Scientist: The target is pyridoxamine 5'-phosphate oxidase from a Deltaproteobacteria bacterium.

Target sequence: MDLEQYFKDANGFGVLSTADETGKVNAAIYSKPHMIDGYACFIMNKKLSKQNLDKNPYAHFLFMEKGEGYKGLRISLEKVKEVQDEELIASLSRRKEASMMKKENSSQYLVSFKIIKVVELIGNKEVKI

Starting nanobody: QVQLVESGGGLVQAGGSLRLSCAVSGRISISTRLGWFRQAPGKEREFVATISEVFGETLYADSVKGRFTISRDTAKNMVFLQMNSLKIEDTALYYCAVAKSLSYLRIVTVSQVLYWGQGTQVTVSS

Modelled complex:
Amino acid sequence: MDLEQYFKDANGFGVLSTADETGKVNAAIYSKPHMIDGYACFIMNKKLSKQNLDKNPYAHFLFMEKGEGYKGLRISLEKVKEVQDEELIASLSRRKEASMMKKENSSQYLVSFKIIKVVELIGNKEVKI
Amino acid sequence: QVQLVESGGGLVQAGGSLRLSCAVSGRISISTRLGWFRQAPGKEREFVATISEVFGETLYADSVKGRFTISRDTAKNMVFLQMNSLKIEDTALYYCAVAKSLSYLRIVTVSQVLYWGQGTQVTVSS
Repeated sequence: MDLEQYFKDANGFGVLSTADETGKVNAAIYSKPHMIDGYACFIMNKKLSKQNLDKNPYAHFLFMEKGEGYKGLRISLEKVKEVQDEELIASLSRRKEASMMKKENSSQYLVSFKIIKVVELIGNKEVKI
Repeated sequence: QVQLVESGGGLVQAGGSLRLSCAVSGRISISTRLGWFRQAPGKEREFVATISEVFGETLYADSVKGRFTISRDTAKNMVFLQMNSLKIEDTALYYCAVAKSLSYLRIVTVSQVLYWGQGTQVTVSS
């Protein structure tokens, strides 16, 4: 499966799950990732999800497509880098993301993850990428 | 459509240097790598070096590591291969290529290549 093309075409919503160093879990709504240099990348402000990733690089992204049948993906992630490049972030921002971030008046980070494993939303069938 | 035009090949003595250039036209995905492959006479096309589109992360084949340097000029949309300490076994047709960037693979295979250039010949003489 070509994840760049998948996320270009797919509409839905996503949940990014993170944990602190003791395993306390957080889940938050995130838009679908930007596929950059083979990484799955998210624009994040400095809230709990980001704070967790500063201490624990593992995350999980659940993406559910709009429509019937509970179609989508679950993606296991490991943070590998983050940058505060304002020009890059602005060039990537979707209109909804930019509006939400302005309202919060907080620093933005582009957080990049290597993809560990991809499975179908329902069940455990691994998707080859 | 992406077009790749190589230049800078030629004949060079062993121990010498060459710099290959590749002009890239068209739009390429931010999930790609630009780079170089080569094909020696009677051999399969092999990976030489790539650089990722956005973060500039480089990968080199073991046989060229320390001798070859890949770089990019994003303003001119060009990629370069500086080849130093050339050996006779570096003789090959060198191809500029655009490949998919698939996570952290330590090698890029020909199956990942989306676009090829025409190639430029490098000949290393003793």

All structures and binding outcomes here are computed, and none has been measured.

The first candidate changes the nanobody's Phe55 to Arg, numbering sequentially along each chain. What happens?

Colleague: Phe55, in CDR2, rests against the target's Ile36, Asp37, Tyr39 and Lys81, and its backbone hydrogen-bonds to Asp37. Predicted binding is weaker, with no reliable pose. Arginine probably suits this partly hydrophobic patch poorly, especially beside a lysine.

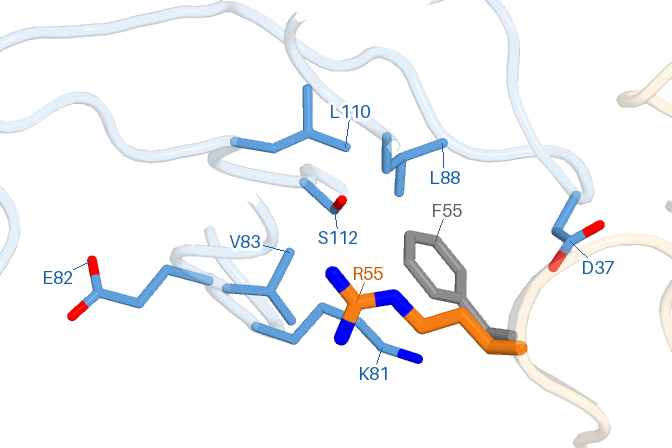
Phe55 to Arg, overlaid on the earlier pose near the target's Asp37, Lys81 and Leu88, with the old side chain gray, the new one orange and target residues blue. Only one of the repeated predictions is pictured each time, with dashes for its possible hydrogen bonds; the discussion ignores those that don't recur across predictions.

Scientist: What about Val54 to Leu?

Colleague: Val54 touches the target's Ile36, Asp37 and Leu88, with a backbone hydrogen bond to Asp37. The mutation is predicted to be deleterious, and the docking becomes uncertain. The longer side chain may not fit.

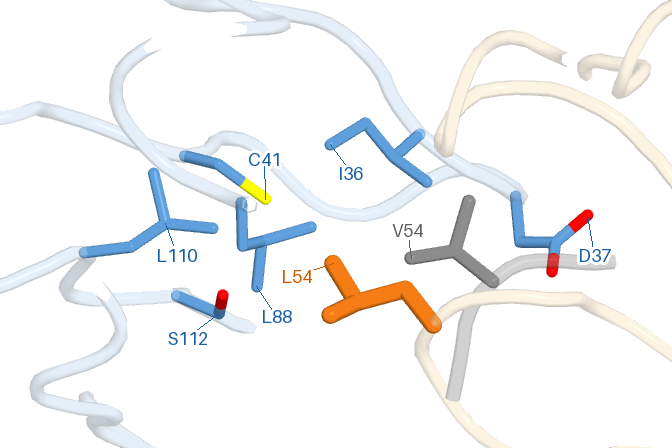
Val54 to Leu, with the target's Ile36, Asp37 and Leu88.

Scientist: And Ser31 to Glu, in CDR1?

Colleague: Ser31 hydrogen-bonds to the backbone of the target's Met35. Predicted binding weakens, and no clear pose emerges. The target's nearby Glu4 and Asp37 may repel the added negative charge.

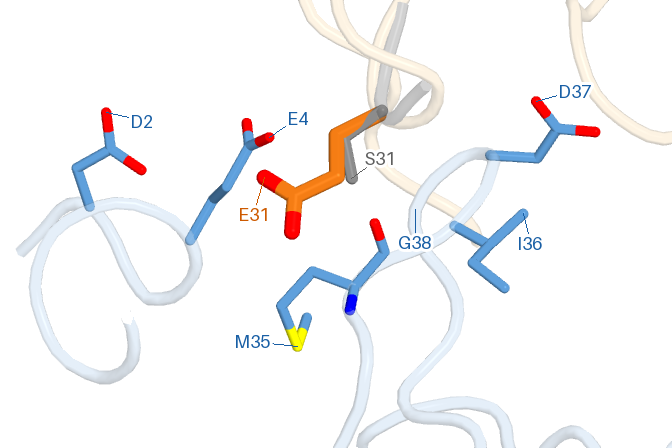
Ser31 to Glu, overlaid on the earlier pose near the target's Glu4, Met35 and Asp37.

Scientist: Suppose we combine Ser52 to Tyr and Glu53 to Tyr?

Colleague: Ser52 sits against the target's Asp37 and hydrogen-bonds to it, as does the backbone of Glu53. The pair is predicted to be deleterious, leaving the placement uncertain. Either ring might crowd the aspartate.

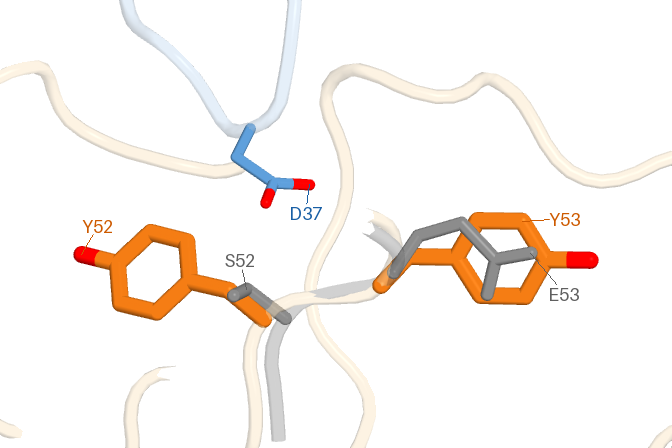
Ser52 to Tyr and Glu53 to Tyr, with the target's Asp37.

Scientist: How about Glu57 to Trp with Tyr104 to Val?

Colleague: Glu57 leans on and hydrogen-bonds to the target's Tyr39, and forms a salt bridge with its Lys81. Tyr104, in CDR3, only grazes the target's Ile115. Predicted binding is weaker, without a dependable pose. Losing the salt bridge is a plausible cause, though either mutation could contribute.

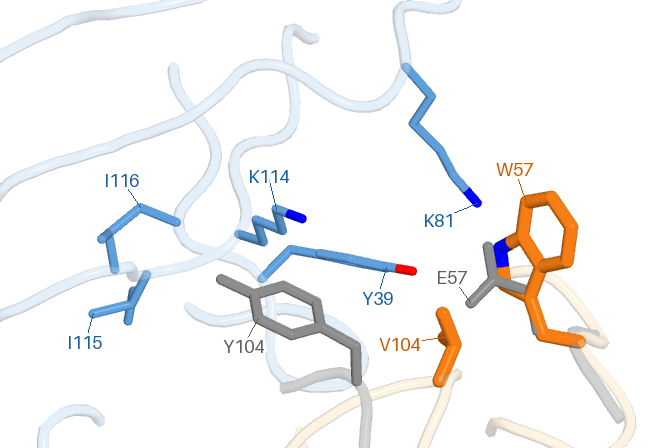
Glu57 to Trp and Tyr104 to Val, overlaid on the earlier pose near the target's Tyr39, Lys81 and Ile115.

Scientist: What does Phe55 to Ile do?

Colleague: It replaces the ring lying against the target's Ile36, Tyr39 and Lys81. This is predicted to be deleterious, with no convincing docking. Hydrophobicity alone seems insufficient, so the flat shape may matter.

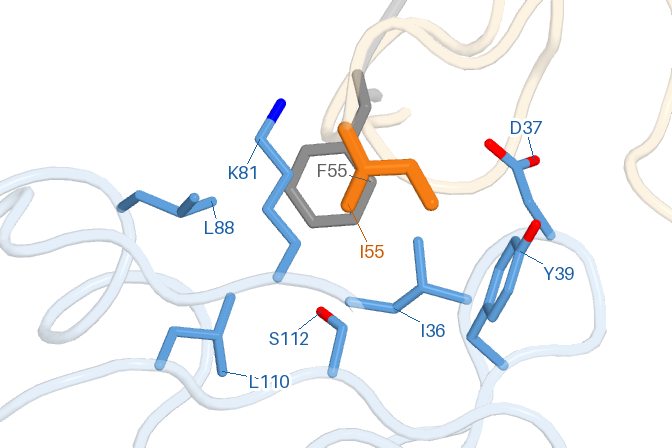
Phe55 to Ile, with the target's Ile36, Tyr39 and Lys81.

Scientist: And Ser31 to Ile together with Ser101 to His?

Colleague: Ser31 hydrogen-bonds to the target's Met35 backbone, while Ser101 touches the target's Asp37 and bonds to its backbone. Predicted binding is weaker and the pose unresolved. Both replacements add bulk and remove a hydroxyl, but their effects can't be separated.

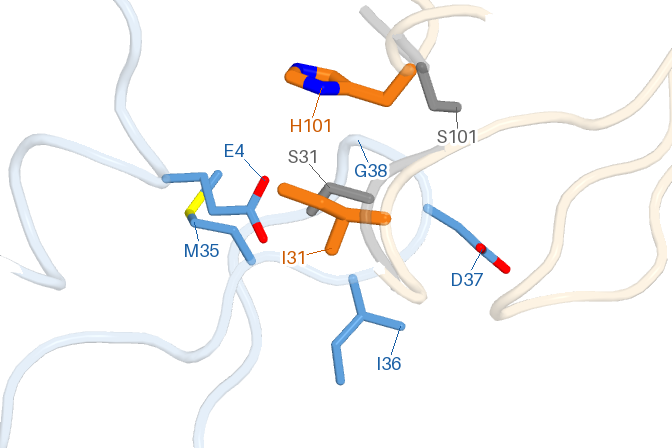
Ser31 to Ile and Ser101 to His, overlaid on the earlier pose near the target's Met35, Asp37 and Gly38.

Scientist: What about Ser31 to Asn?

Colleague: Again we replace the serine bonded to the target's Met35 backbone. Predicted binding is much stronger, and this becomes the running best. Asn31 nestles against Met35 and hydrogen-bonds to the target backbone at Asp37 and Gly38. Its neutral amide probably reaches groups that serine cannot, without glutamate's charge.

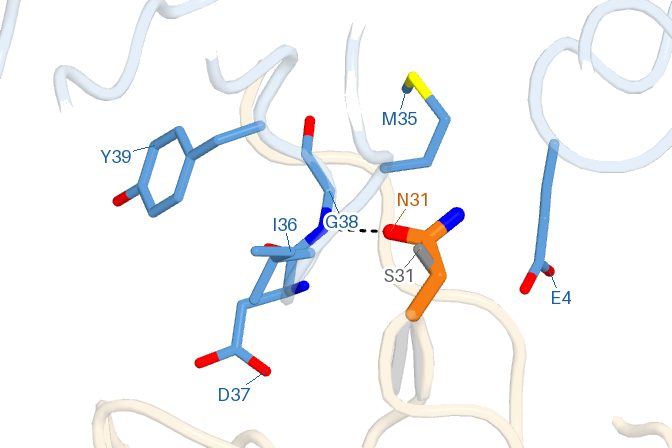
Ser31 to Asn, with the target's Met35, Asp37 and Gly38.

Scientist: With Asn31 in place, how does Glu57 to Val fare?

Colleague: Glu57 engages the target's Tyr39 and Lys81. The mutation is predicted to be strongly deleterious, and no reliable pose remains. Valine can supply neither the hydrogen bond nor the salt bridge, which likely explains it.

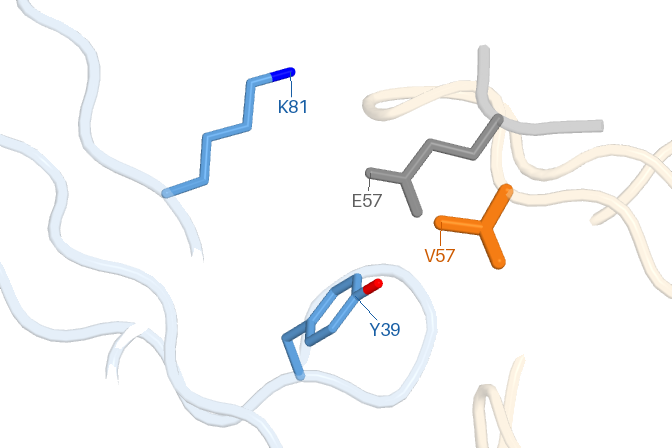
Glu57 to Val, with the target's Tyr39 and Lys81.

Scientist: And Ser29 to Leu plus Lys100 to Gly?

Colleague: Ser29 hydrogen-bonds to the target's Glu4, and Lys100 forms a salt bridge with its Asp2. Predicted binding is much weaker, with uncertain docking. This acidic stretch presumably needs polar partners, though we can't tell which loss matters more.

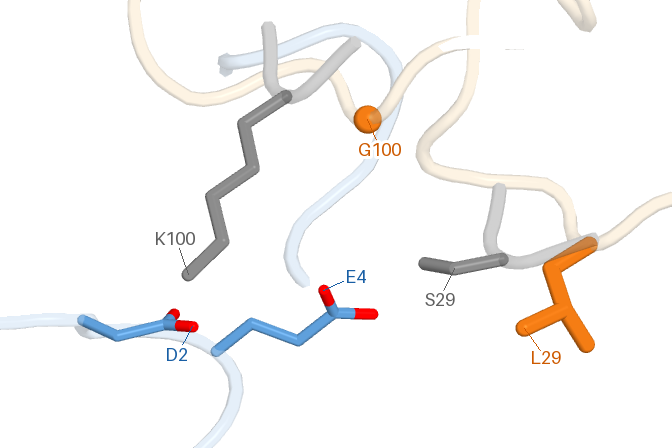
Ser29 to Leu and Lys100 to Gly, with the target's Asp2 and Glu4.

Scientist: What of Ser52 to Thr with Ser101 to Ala?

Colleague: In the running best, both serines touch the target's Asp37, but only Ser52 hydrogen-bonds to it. The pair is predicted to be beneficial and is carried forward. Thr52 and Ala101 keep those same contacts, so the gain has no obvious explanation and can't be assigned to either.

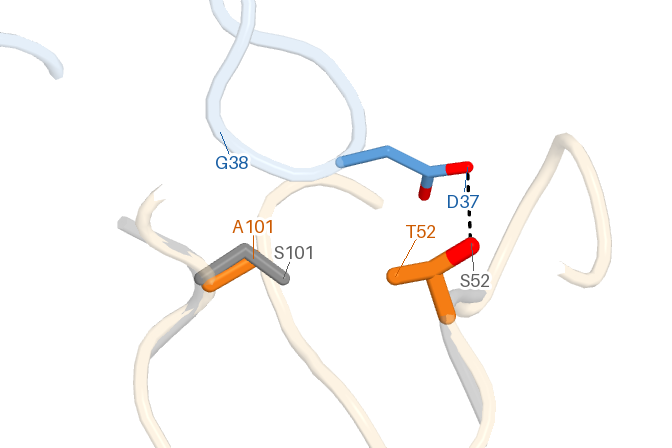
Ser52 to Thr and Ser101 to Ala, with the target's Asp37 and Gly38.

Scientist: How does Ser103 to Tyr compare?

Colleague: Ser103 hydrogen-bonds to the target's Gly38 backbone and sits against its Gly38, Tyr39 and Lys114. Predicted binding is weaker. The tyrosine still touches Gly38 and reaches the target's Ile115 and Ile129, but apparently that doesn't repay the lost hydrogen bond and original packing.

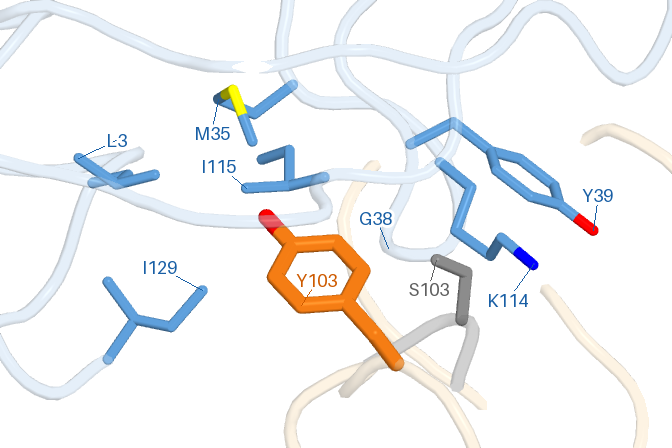
Ser103 to Tyr, with the target's Gly38, Ile115 and Ile129.

Scientist: And Phe55 to Leu?

Colleague: Phe55 still lies against the target's Ile36, Asp37, Tyr39 and Lys81. Leucine is predicted to be strongly deleterious, with no trustworthy pose. Like isoleucine, it probably cannot reproduce the ring's broad contact.

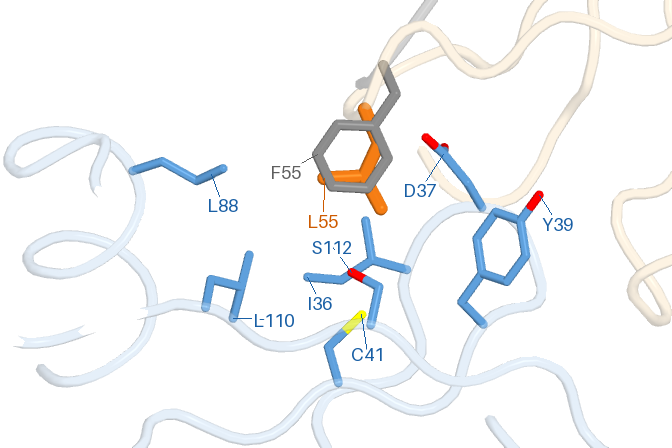
Phe55 to Leu, with the target's Ile36, Asp37 and Tyr39.

Scientist: What happens with Glu57 to Arg?

Colleague: That reverses the charge facing the target's Tyr39 and Lys81. Predicted binding is far weaker, and the placement is unclear. Arginine likely repels the lysine, and valine's result suggests that losing the carboxylate is already costly.

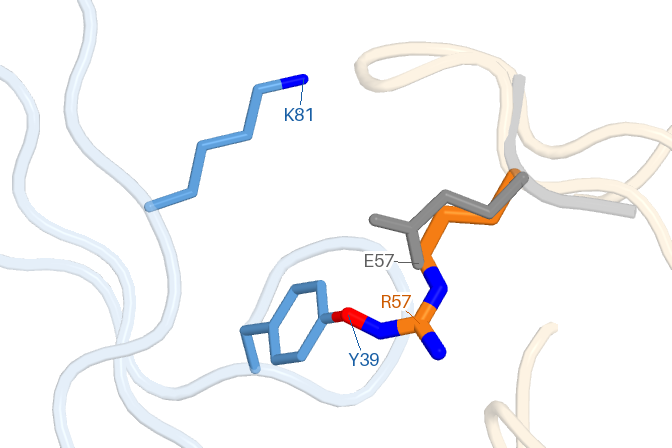
Glu57 to Arg, with the target's Tyr39 and Lys81.

Scientist: Suppose we pair Thr32 to Tyr with Phe55 to Tyr?

Colleague: Thr32 just brushes the target's Asp37, while Phe55 covers the patch around its Ile36 and Tyr39. Together they are predicted to be deleterious. Tyr32 grazes the target's Glu4. Tyr55 keeps most contacts and hydrogen-bonds to the target's Ser112, but loses Ile36, which the nanobody's Asn31 now touches and bonds to through the target backbone. The ring's shift may be costly, but Tyr32 could equally be responsible.

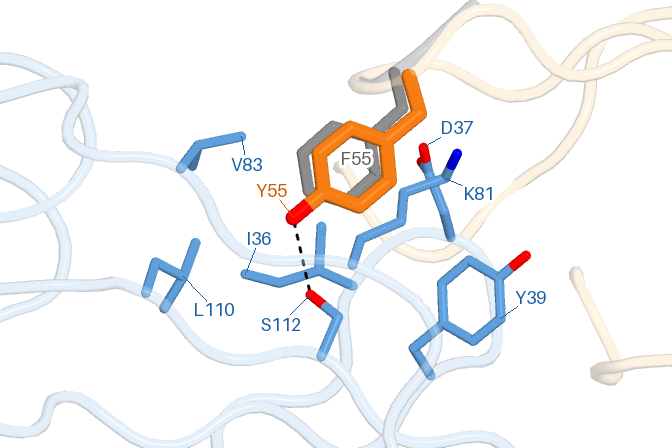
Phe55 to Tyr, with the target's Ile36, Tyr39, Lys81 and Ser112.

Scientist: And Ser103 to Leu?

Colleague: Ser103 lies against the target's Gly38, Tyr39 and Lys114, bonding to the Gly38 backbone. Predicted binding is weaker. Leucine exchanges all of that for the target's Ile115 and Ile129. As with tyrosine, the small hydrogen-bonding residue seems worth more than added hydrophobic contact.

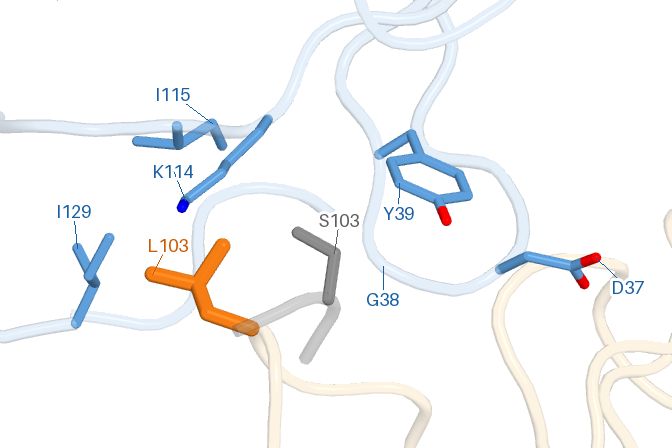
Ser103 to Leu, with the target's Gly38, Ile115 and Ile129.

Scientist: What about Ile30 to Asn?

Colleague: Ile30 rests on the target's Ile36 and shares a backbone-to-backbone hydrogen bond with its Asp37. The mutation is predicted to be beneficial and joins the running best. Asn30 keeps both interactions, so the contacts don't explain the improvement.

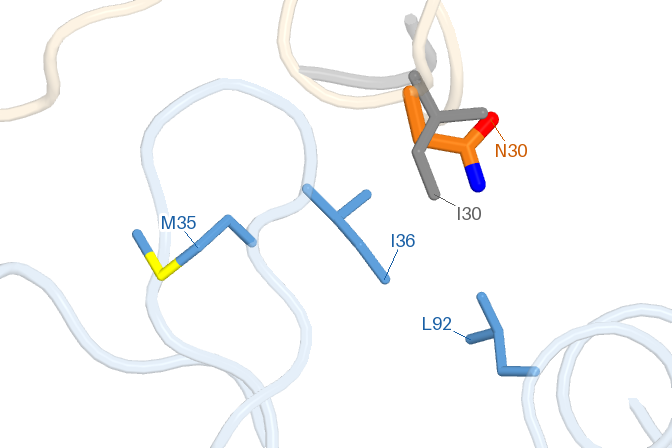
Ile30 to Asn, with the target's Met35, Ile36 and Leu92.

Scientist: Which design is best overall?

Colleague: The one carrying Ile30 to Asn, Ser31 to Asn, Ser52 to Thr and Ser101 to Ala. Its interface is modelled with confidence, and its predicted binding is much stronger than the starting nanobody's.

Final sequence: QVQLVESGGGLVQAGGSLRLSCAVSGRISNNTRLGWFRQAPGKEREFVATITEVFGETLYADSVKGRFTISRDTAKNMVFLQMNSLKIEDTALYYCAVAKALSYLRIVTVSQVLYWGQGTQVTVSS

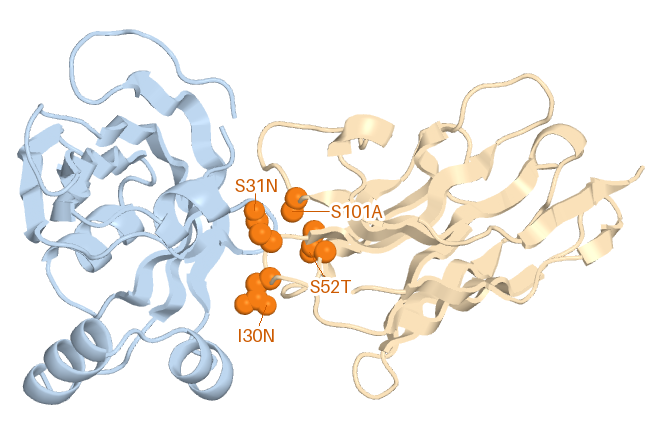
The final complex, with the target pale blue, the nanobody pale orange and the side chains that differ from the start as orange spheres.

Scientist: So what does this target want from a binder?

Colleague: The predictions favor surrounding the target's Met35 to Tyr39 stretch, especially Asp37, with compact side chains and hydrogen bonds. On the nanobody, that means a neutral amide at 31, a small hydroxyl at 103, and backbone bonds from 30 and 53 to 55. Asparagine is preferred over isoleucine at 30, and Thr52 with Ala101 is favored as a pair.

They also favor the nanobody's Val54 and Phe55 against the target's Ile36, and its Glu57 facing the target's Tyr39 and Lys81. Ser29 and Lys100, tested only together, look worth keeping opposite the target's Glu4 and Asp2.

The things to avoid are negative charge at binder position 31, leucine at 54, non-aromatic replacements at 55, loss of the carboxylate at 57 and bulk at 103. Large rings at 52, 53 and 101 also look unfavorable, though that evidence comes only from paired mutations.